# Designing a minibinder for a DUF1579 protein

The target is a DUF1579 domain-containing protein from Rhodobacterales, possibly just one domain of it.

Target sequence: MHRPLLTLLACLATGAALAQTPERPLPRDIFAHLAANTWAFPDVTGMHCDENPHSITFDTARKTSWFDWRGPMTNYLGEIDQQGVYDVLESDDGSITMFLHGEQRTTDAGEPVVWILRLIDGGEAYCWDRTDWSPPRCTHLHIRCHGPAPMS

Its site consists mostly of loops, including F41–T45, N75–E79 and R137–L141, with strands contributing aromatic residues such as W69, Y86 and W115. The binder is 93 residues long.

Starting binder: MKKATKEELKAALEALIKALEEDPDAPPDETESGVRLLIKKNPDDPNSLTVYYSVNGGDVYEREVTEDDPELSELIRRLIKFGKNAPPPFRRG

The predicted pose of the binder on its target:
């Protein structure tokens, strides 16, 4: 049996420490920070935190994550169900490596896509990267919403 | 928000589609087109959508699109097919 933690640590030790030294300090516990806030994908209307915030939760073992939107999202990328479920594979102070249940996309090497959630701007935002992208990318920026979403 | 004409919305959709064809992995709000776009279903009319967009951070425009405009509807359907690179839980529309 291979130990995926050692593989992830080797990658993080080489590049991730430099890439994860943001201008502002990050929260000490990325899981707790993500779970304590609601989040939104900003849109041109500016109403995103009011209209469709989402929450991110984890089980006690931090091996599974649930993303729950107030309602289904429709944008030019497609229609989203109200919930996404991920396996948590690895983590460090500024990122969580996650595999979407039901993921059908593949990398150029033919392997299923594995996502990396990156916390940025001192925890005010997060974005998505992929384990197979070189150089790393920060796509689909989400911002921290201030306060809980109103009951809809 | 300002109302967009059919031709203004068509131009924005074509520019965004062209940028996505050239870089399918581009973030949706950071394509070379400079177009940021949001499509909402109208809760009272399942056969219509409202499109909101801006170009290069300018004024936000809106336009309602229905199946009565097959040209705009087709451009929207083409655009939705680029959803394969969106982080989950995005699905194809």
């Amino acid at each position: 049996m291979h130990r995926p933690l050692l593989t992830l640590l080797a990658c993080l030790a080489t590049g991730a420490a430099l890439a994860q030294t943001p201008e502002r300090p990050l929260p000490r516990d990325i899981f707790a920070h993500l779970a304590a806030n609601t989040w939104a994908f900003p849109d041109v209307t500016g109403m995103h935190c009011d209209e469709n915030p989402h929450s991110i939760t984890f089980d006690t073992a931090r091996k599974t994550s649930w993303f729950d939107w107030r309602g289904p999202m429709t944008n030019y990328l497609g229609e989203i169900d109200q919930q996404g479920v991920y396996d948590v594979l690895e983590s460090d102070d500024g990122s969580i490596t996650m595999f979407l249940h039901g993921e059908q996309r593949t990398t150029d090497a033919g392997e299923p896509v594995v996502w990396i959630l990156r916390l940025i701007d001192g925890g005010e935002a997060y974005c998505w990267d992929r384990t197979d992208w070189s150089p790393p990318r920060c796509t689909h920026l989400h911002i921290r919403c201030h306060g809980p979403a109103p009951m809809s | 928000m300002k109302k967009a004409t059919k031709e203004e919305l068509k131009a924005a959709l074509e520019a965004l589609i062209k940028a996505l064809e050239e870089d399918p992995d581009a973030p949706p709000d950071e394509t070379e087109s400079g177009v940021r776009l949001l499509i909402k279903k109208n809760p009272d009319d399942p056969n219509s959508l409202t499109v909101y967009y801006s170009v290069n951070g300018g004024d936000v425009y809106e336009r309602e699109v229905t199946e009565d405009d097959p040209e705009l509807s087709e451009l929207i359907r083409r655009l939705i097919k680029f959803g394969k690179n969106a982080p989950p839980p995005f699905r194809r529309g």

None of these binders has been made or assayed, so all structures and binding effects are computed. Each mutant is compared with the baseline, the best design so far. Mutations are always in the binder, and target residues are labelled as such.

## The edge at target D43–T45

The first mutant is M1S/V60W. Both positions lie in loops, where M1 grazes target T45 and V60 rests against target V44. The short version: likely worse binding. No reliable pose emerges. Tryptophan may be too bulky here, though the serine could also contribute.

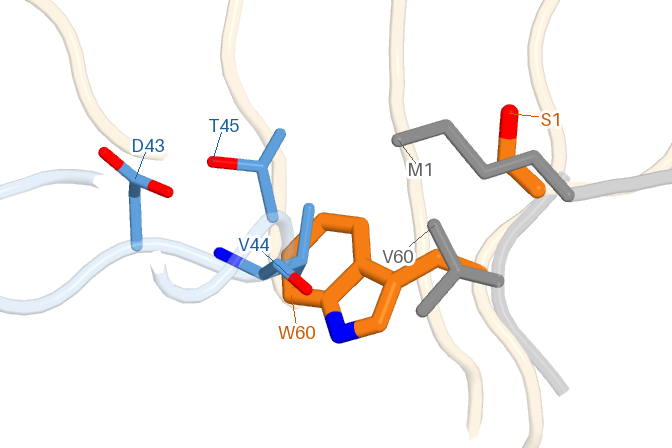
V60W and M1S overlaid on the baseline pose near target D43, V44 and T45, with old side chains gray, new ones orange and target residues blue. Throughout, dashed lines are the polar contacts of just the one model drawn; a bond that most other predictions lack is treated as absent in the text.

D23L/L38F changes a loop aspartate that brushes target R137 and a first-strand leucine lying against target D43. According to the prediction, this binder is worse at holding the target. Its placement is uncertain, but losing a negative charge near arginine and crowding the strand are both plausible costs.

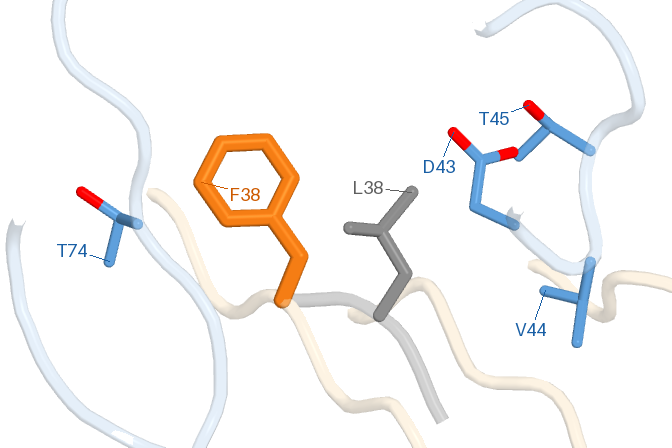
L38F overlaid on the baseline pose near target D43, V44 and T45.

In S54T/V60L, both original residues face target V44: S54 lightly from the second strand, V60 more fully. The binder is expected to show a large loss in affinity, and it has no dependable pose. Both enlargements of V60 have now fared poorly, suggesting limited room, although neither was tried alone.

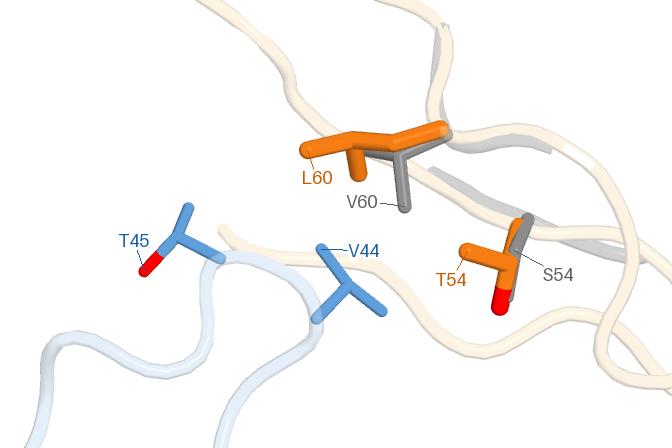
V60L and S54T overlaid on the baseline pose beside target V44 and T45.

## The loops facing target T139 and R105

P27G/K40A replaces a loop proline resting on target T139 and a first-strand lysine that forms a salt bridge with target E51. This mutant is dropped, with weaker binding predicted. The model cannot place it with confidence. Alanine cannot make the salt bridge, and glycine may leave the loop too flexible.

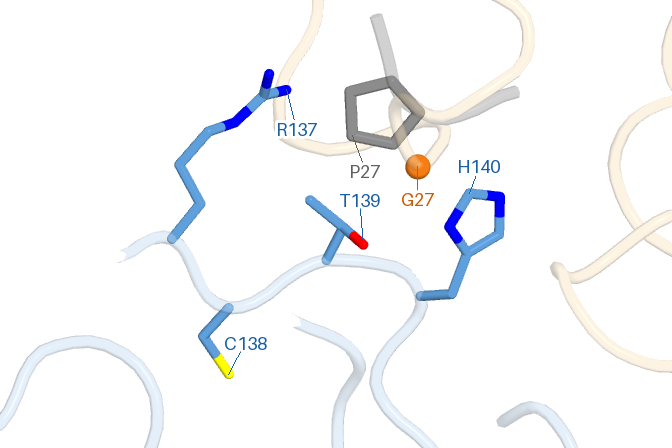
P27G beside target R137, T139 and H140.

Next is I80K/A86S. In the second helix, I80 lies against target Y76 and shares a backbone hydrogen bond with it. In the following loop, A86 contacts target L77, and its backbone bonds to target R105. In short, binding is likely better, and both mutations enter the baseline. S86 keeps alanine's contacts, K80 only skims target Y76 and L77, and binder D23 gains a salt bridge with target R137. That new charge pair may help, but the local contacts do not explain the gain.

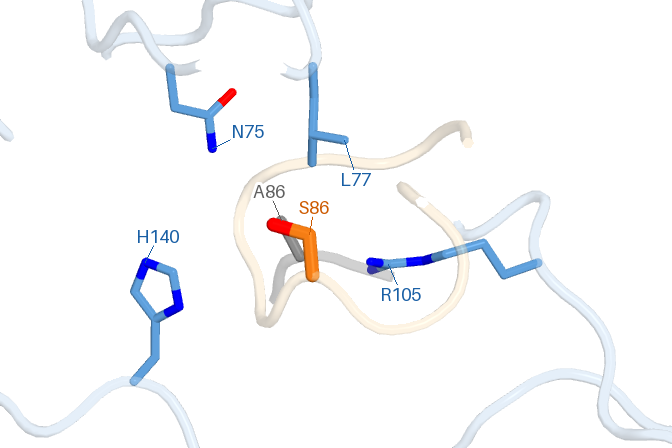
A86S among target N75, L77, R105 and H140.

P27A/Y52F revisits the proline on target T139 and removes the hydroxyl from a second-strand tyrosine lying against target T45. The prediction has this binder holding the target better, so both mutations carry forward. F52 keeps the T45 contact, while A27 lightly touches target H140. The ring seems sufficient at 52, and alanine may let the loop adjust without glycine's floppiness. Either mutation could be responsible.

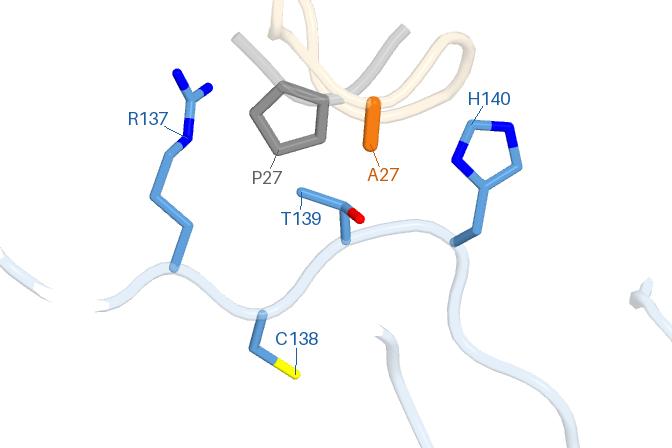
P27A beside target R137, T139 and H140.

L37D/F90Y alters a first-strand leucine against target Y76 and a tail phenylalanine whose contacts now include target F41, N75 and H140. Modelled affinity falls far below the baseline, and no trustworthy pose remains. Both mutations put polar groups into packed positions, where shedding water is probably costly, especially for aspartate.

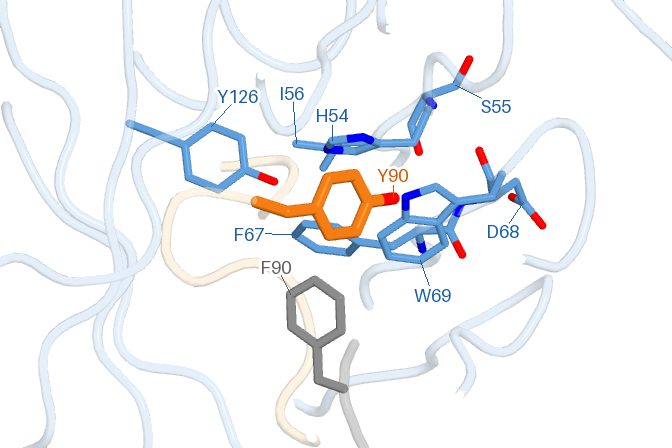
F90Y overlaid on the baseline pose, with target F67, W69 and Y126 among the residues drawn.

## Around target Y76 and L77

L16Y/K84D changes both helices: L16 contacts target Y76, and K84 grazes target L77 and R105. This mutant is set aside as a predicted weaker binder. Y16 finds no lasting contact, and D84 barely reaches target R105 despite their opposite charges. Binder P28 and L37 also lose target Y76, and binder P88 loses target Y86, so the larger ring may disturb nearby packing.

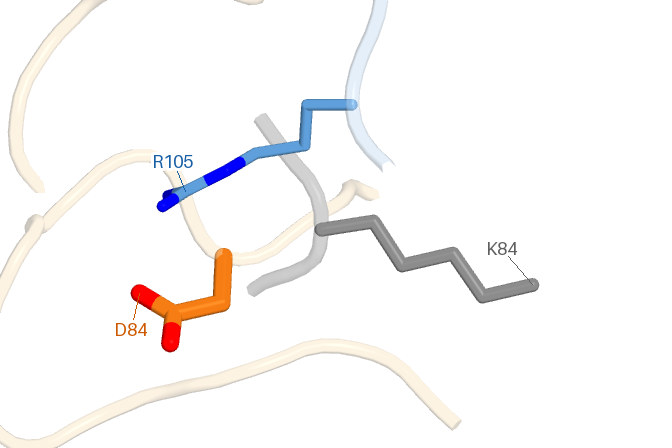
K84D near target R105.

G83L/S86F enlarges two small residues whose backbones form hydrogen bonds: G83, in the second helix, with target L77, and S86 with target R105. The likely result is worse binding. L83 reaches target Y76 and L77, and F86 meets target H140, but both hydrogen bonds disappear. New contacts here and elsewhere apparently cannot make up for a close backbone approach.

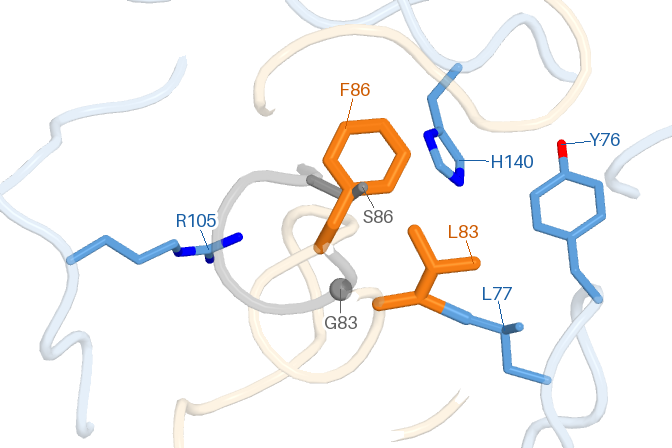
S86F and G83L among target Y76, L77, R105 and H140.

P28V/R92K pairs a loop proline with a tail arginine that has no steady contact. P28 nestles against target Y76, L77 and H140, with a backbone hydrogen bond to Y76. According to the prediction, the binder's hold weakens. V28 retains only packing against target Y76, and K92 remains unengaged. Proline's shape and rigidity are the likelier loss.

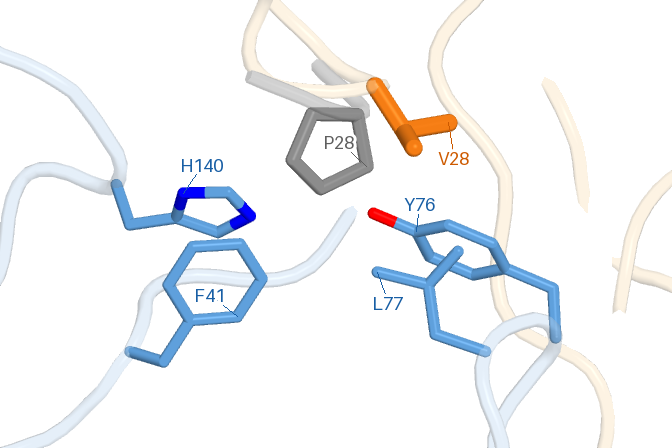
P28V among target F41, Y76, L77 and H140.

## The aromatic residues and neighbouring loops

A26P/F52V changes a loop alanine that brushes target R137 and the phenylalanine on target T45. The binder is predicted to lose much affinity, and its pose is unresolved. Valine may be too short to replace the ring, while proline may force an unsuitable bend in the loop.

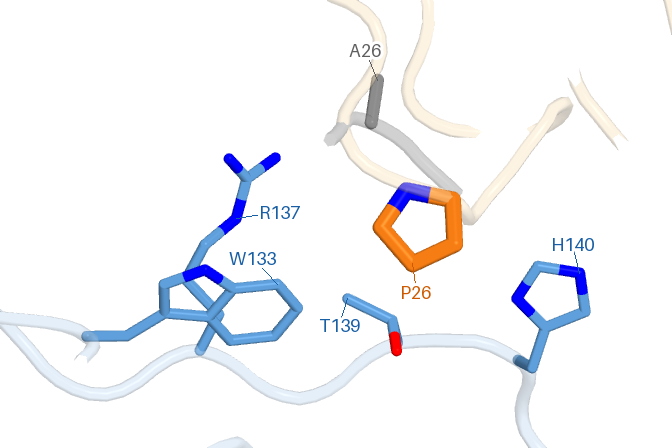
A26P overlaid on the baseline pose near target W133, R137, T139 and H140.

D25Y/P88T involves two loops. D25 lies against target W133, while P88 contacts target Y86 and W115 and bonds through its backbone to target W128. This mutant is a keeper, predicted to bind better, and becomes the baseline. Y25 stays on target W133 and adds a backbone hydrogen bond to target T139. T88 meets target W69 and hydrogen-bonds to target Y86.

Elsewhere, binder E30 gains a hydrogen bond to target T139, and binder I39 a backbone bond to target G78. Binder L38 takes up packing against target Y76 as L37, I39 and L79 give it up. An aromatic partner for tryptophan and a hydroxyl for tyrosine both make chemical sense, but their contributions cannot be separated.

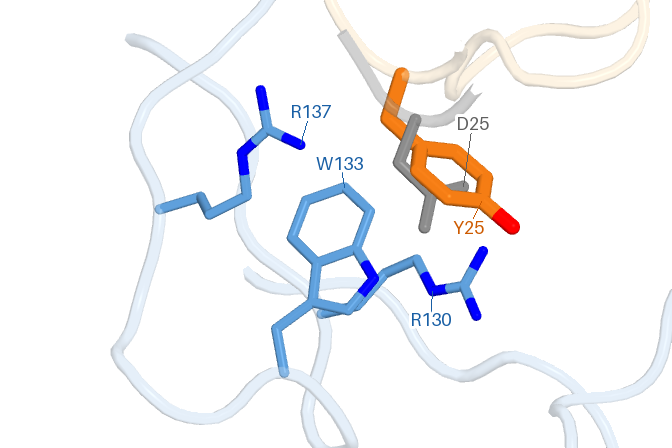
D25Y beside target R130, W133 and R137.

In E30P/K80I, the loop glutamate hydrogen-bonds to target T139 and the backbone of target H140, while K80 now rests on target L77. The short version: likely much worse binding. The pose shifts, P30 has no steady contact, and I80 only grazes target Y76. Binder I39 also loses its backbone bond to target Y76. Isoleucine was tolerated in the starting design, so suspicion falls mainly on losing glutamate's hydrogen bonds.

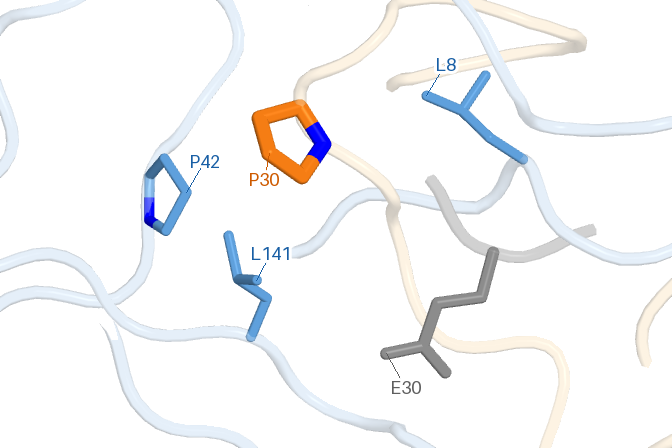
E30P with the baseline binder overlaid on the mutant's pose, near target L8, P42 and L141.

I39V/F52D shortens a first-strand isoleucine that contacts target L77 and pairs its backbone with target Y76 and G78. It also replaces the ring on target T45. The model has this binder holding the target far less well. V39 contacts target Y76 without those backbone bonds, D52 scarcely reaches target V44 and T45, and binder K40 loses its salt bridge to target E51. As with valine earlier, the result fits a preference for an aromatic residue at 52.

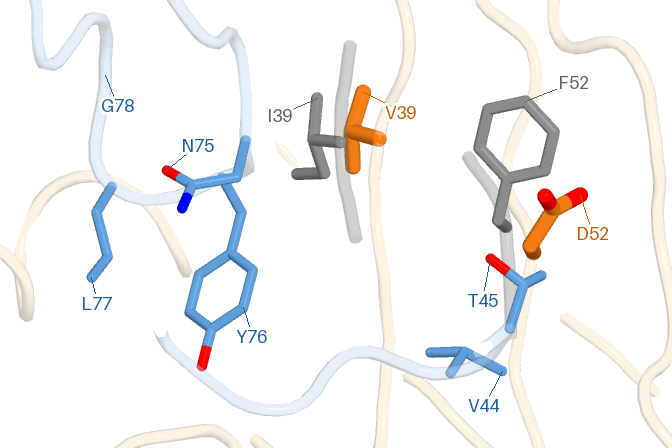
I39V and F52D near target V44, T45, Y76, L77 and G78.

A27S/F82H changes the alanine now tucked against target F41 and H140, along with a second-helix phenylalanine that has no steady target contact. A large drop in affinity is expected. The binder shifts, S27 moves to target T139, and the hydrogen bonds from binder Y25 and E30 to that loop vanish. H82 remains out of contact. Serine may suit the aromatic niche poorly, or histidine may unsettle the binder's own fold.

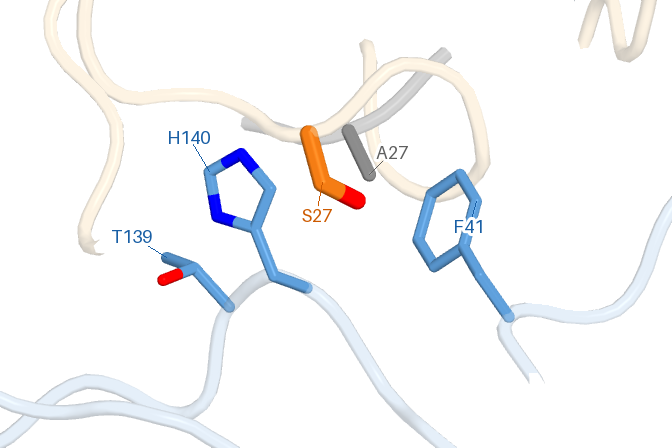
A27S near target F41, T139 and H140.

E30V/S86T replaces the glutamate bonded to target T139 and H140 and the serine whose backbone bonds to target R105. This mutant is discarded, with far weaker binding predicted. In a shifted pose, V30 has no lasting contact and T86 only brushes target R105. Neither valine nor proline can reproduce glutamate's side-chain bonds. Threonine, like phenylalanine, may be too large at 86, where alanine and serine both keep the backbone bond.

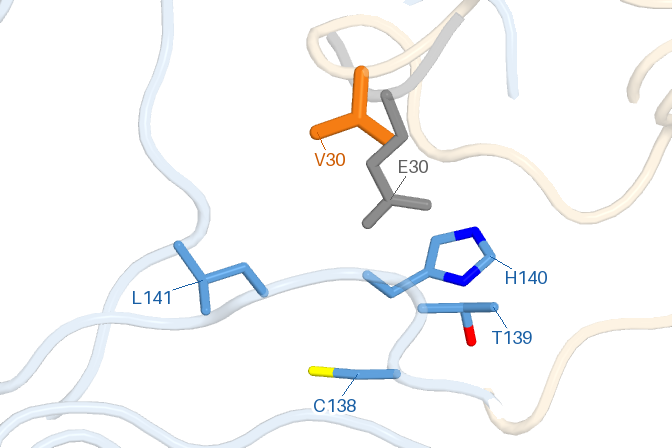
E30V beside target C138, T139, H140 and L141.

K80A/P87F removes the lysine on target L77 and replaces a loop proline seated against target W115, W128 and H140, whose backbone bonds to target Y86 and R105. In short, binding is likely far worse. The pose moves, and although A80 makes a backbone bond with target Y76, F87 makes only glancing contacts. This aromatic cradle probably suits a compact proline better than a projecting ring.

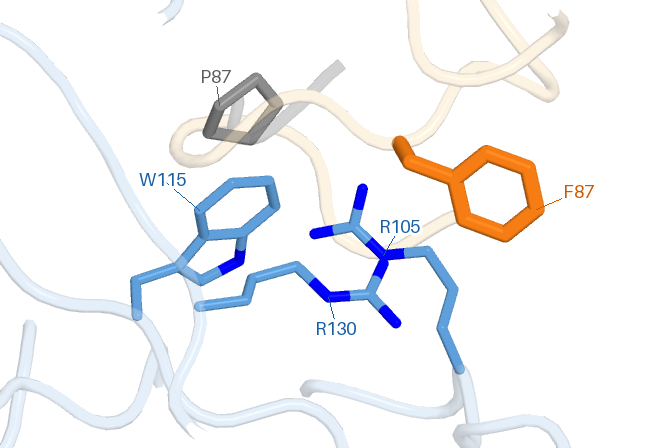
P87F with the baseline binder overlaid on the mutant's pose, near target R105, W115 and R130.

## The whole interface

The best design is D25Y/P27A/Y52F/I80K/A86S/P88T. It is predicted to bind far better than the starting design, with a confidently modelled interface.

Final binder: MKKATKEELKAALEALIKALEEDPYAAPDETESGVRLLIKKNPDDPNSLTVFYSVNGGDVYEREVTEDDPELSELIRRLKKFGKNSPTPFRRG

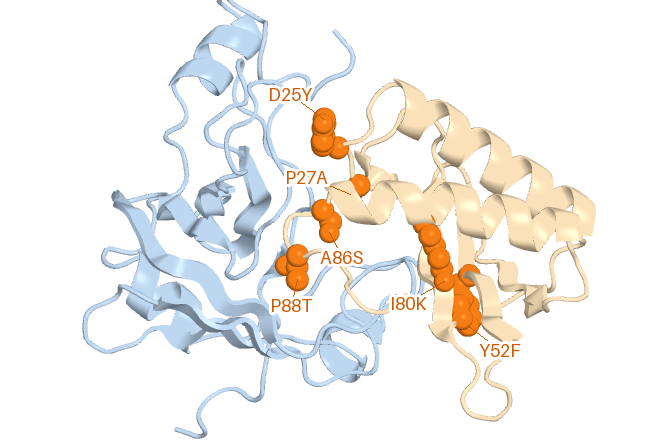
The final complex, with the target pale blue, the binder pale orange and side chains that differ from the start shown as orange spheres.

Because every mutation came with a partner, preferences at individual positions remain inferences. At target Y76–G78, the predictions favor backbone pairing through binder I39, with packing from P28, L38 and K80. Along target D43–T45, they favor leucine at 38, an aromatic ring at 52 and a compact valine at 60.

Facing target W133 and R137–H140, the favored loop has aromatic Y25, small nonpolar A27 and hydrogen-bonding E30. Binder D23 and K40 supply opposite charges to target R137 and E51. Near target R105 and the aromatic cradle, the predictions favor small residues at 83 and 86, proline at 87 and threonine at 88.

They disfavor added bulk at 16, 60, 83, 86 or 87, added polarity at 37 or 90, loss of the ring at 52, and trading E30's hydrogen bonds for a nonpolar side chain.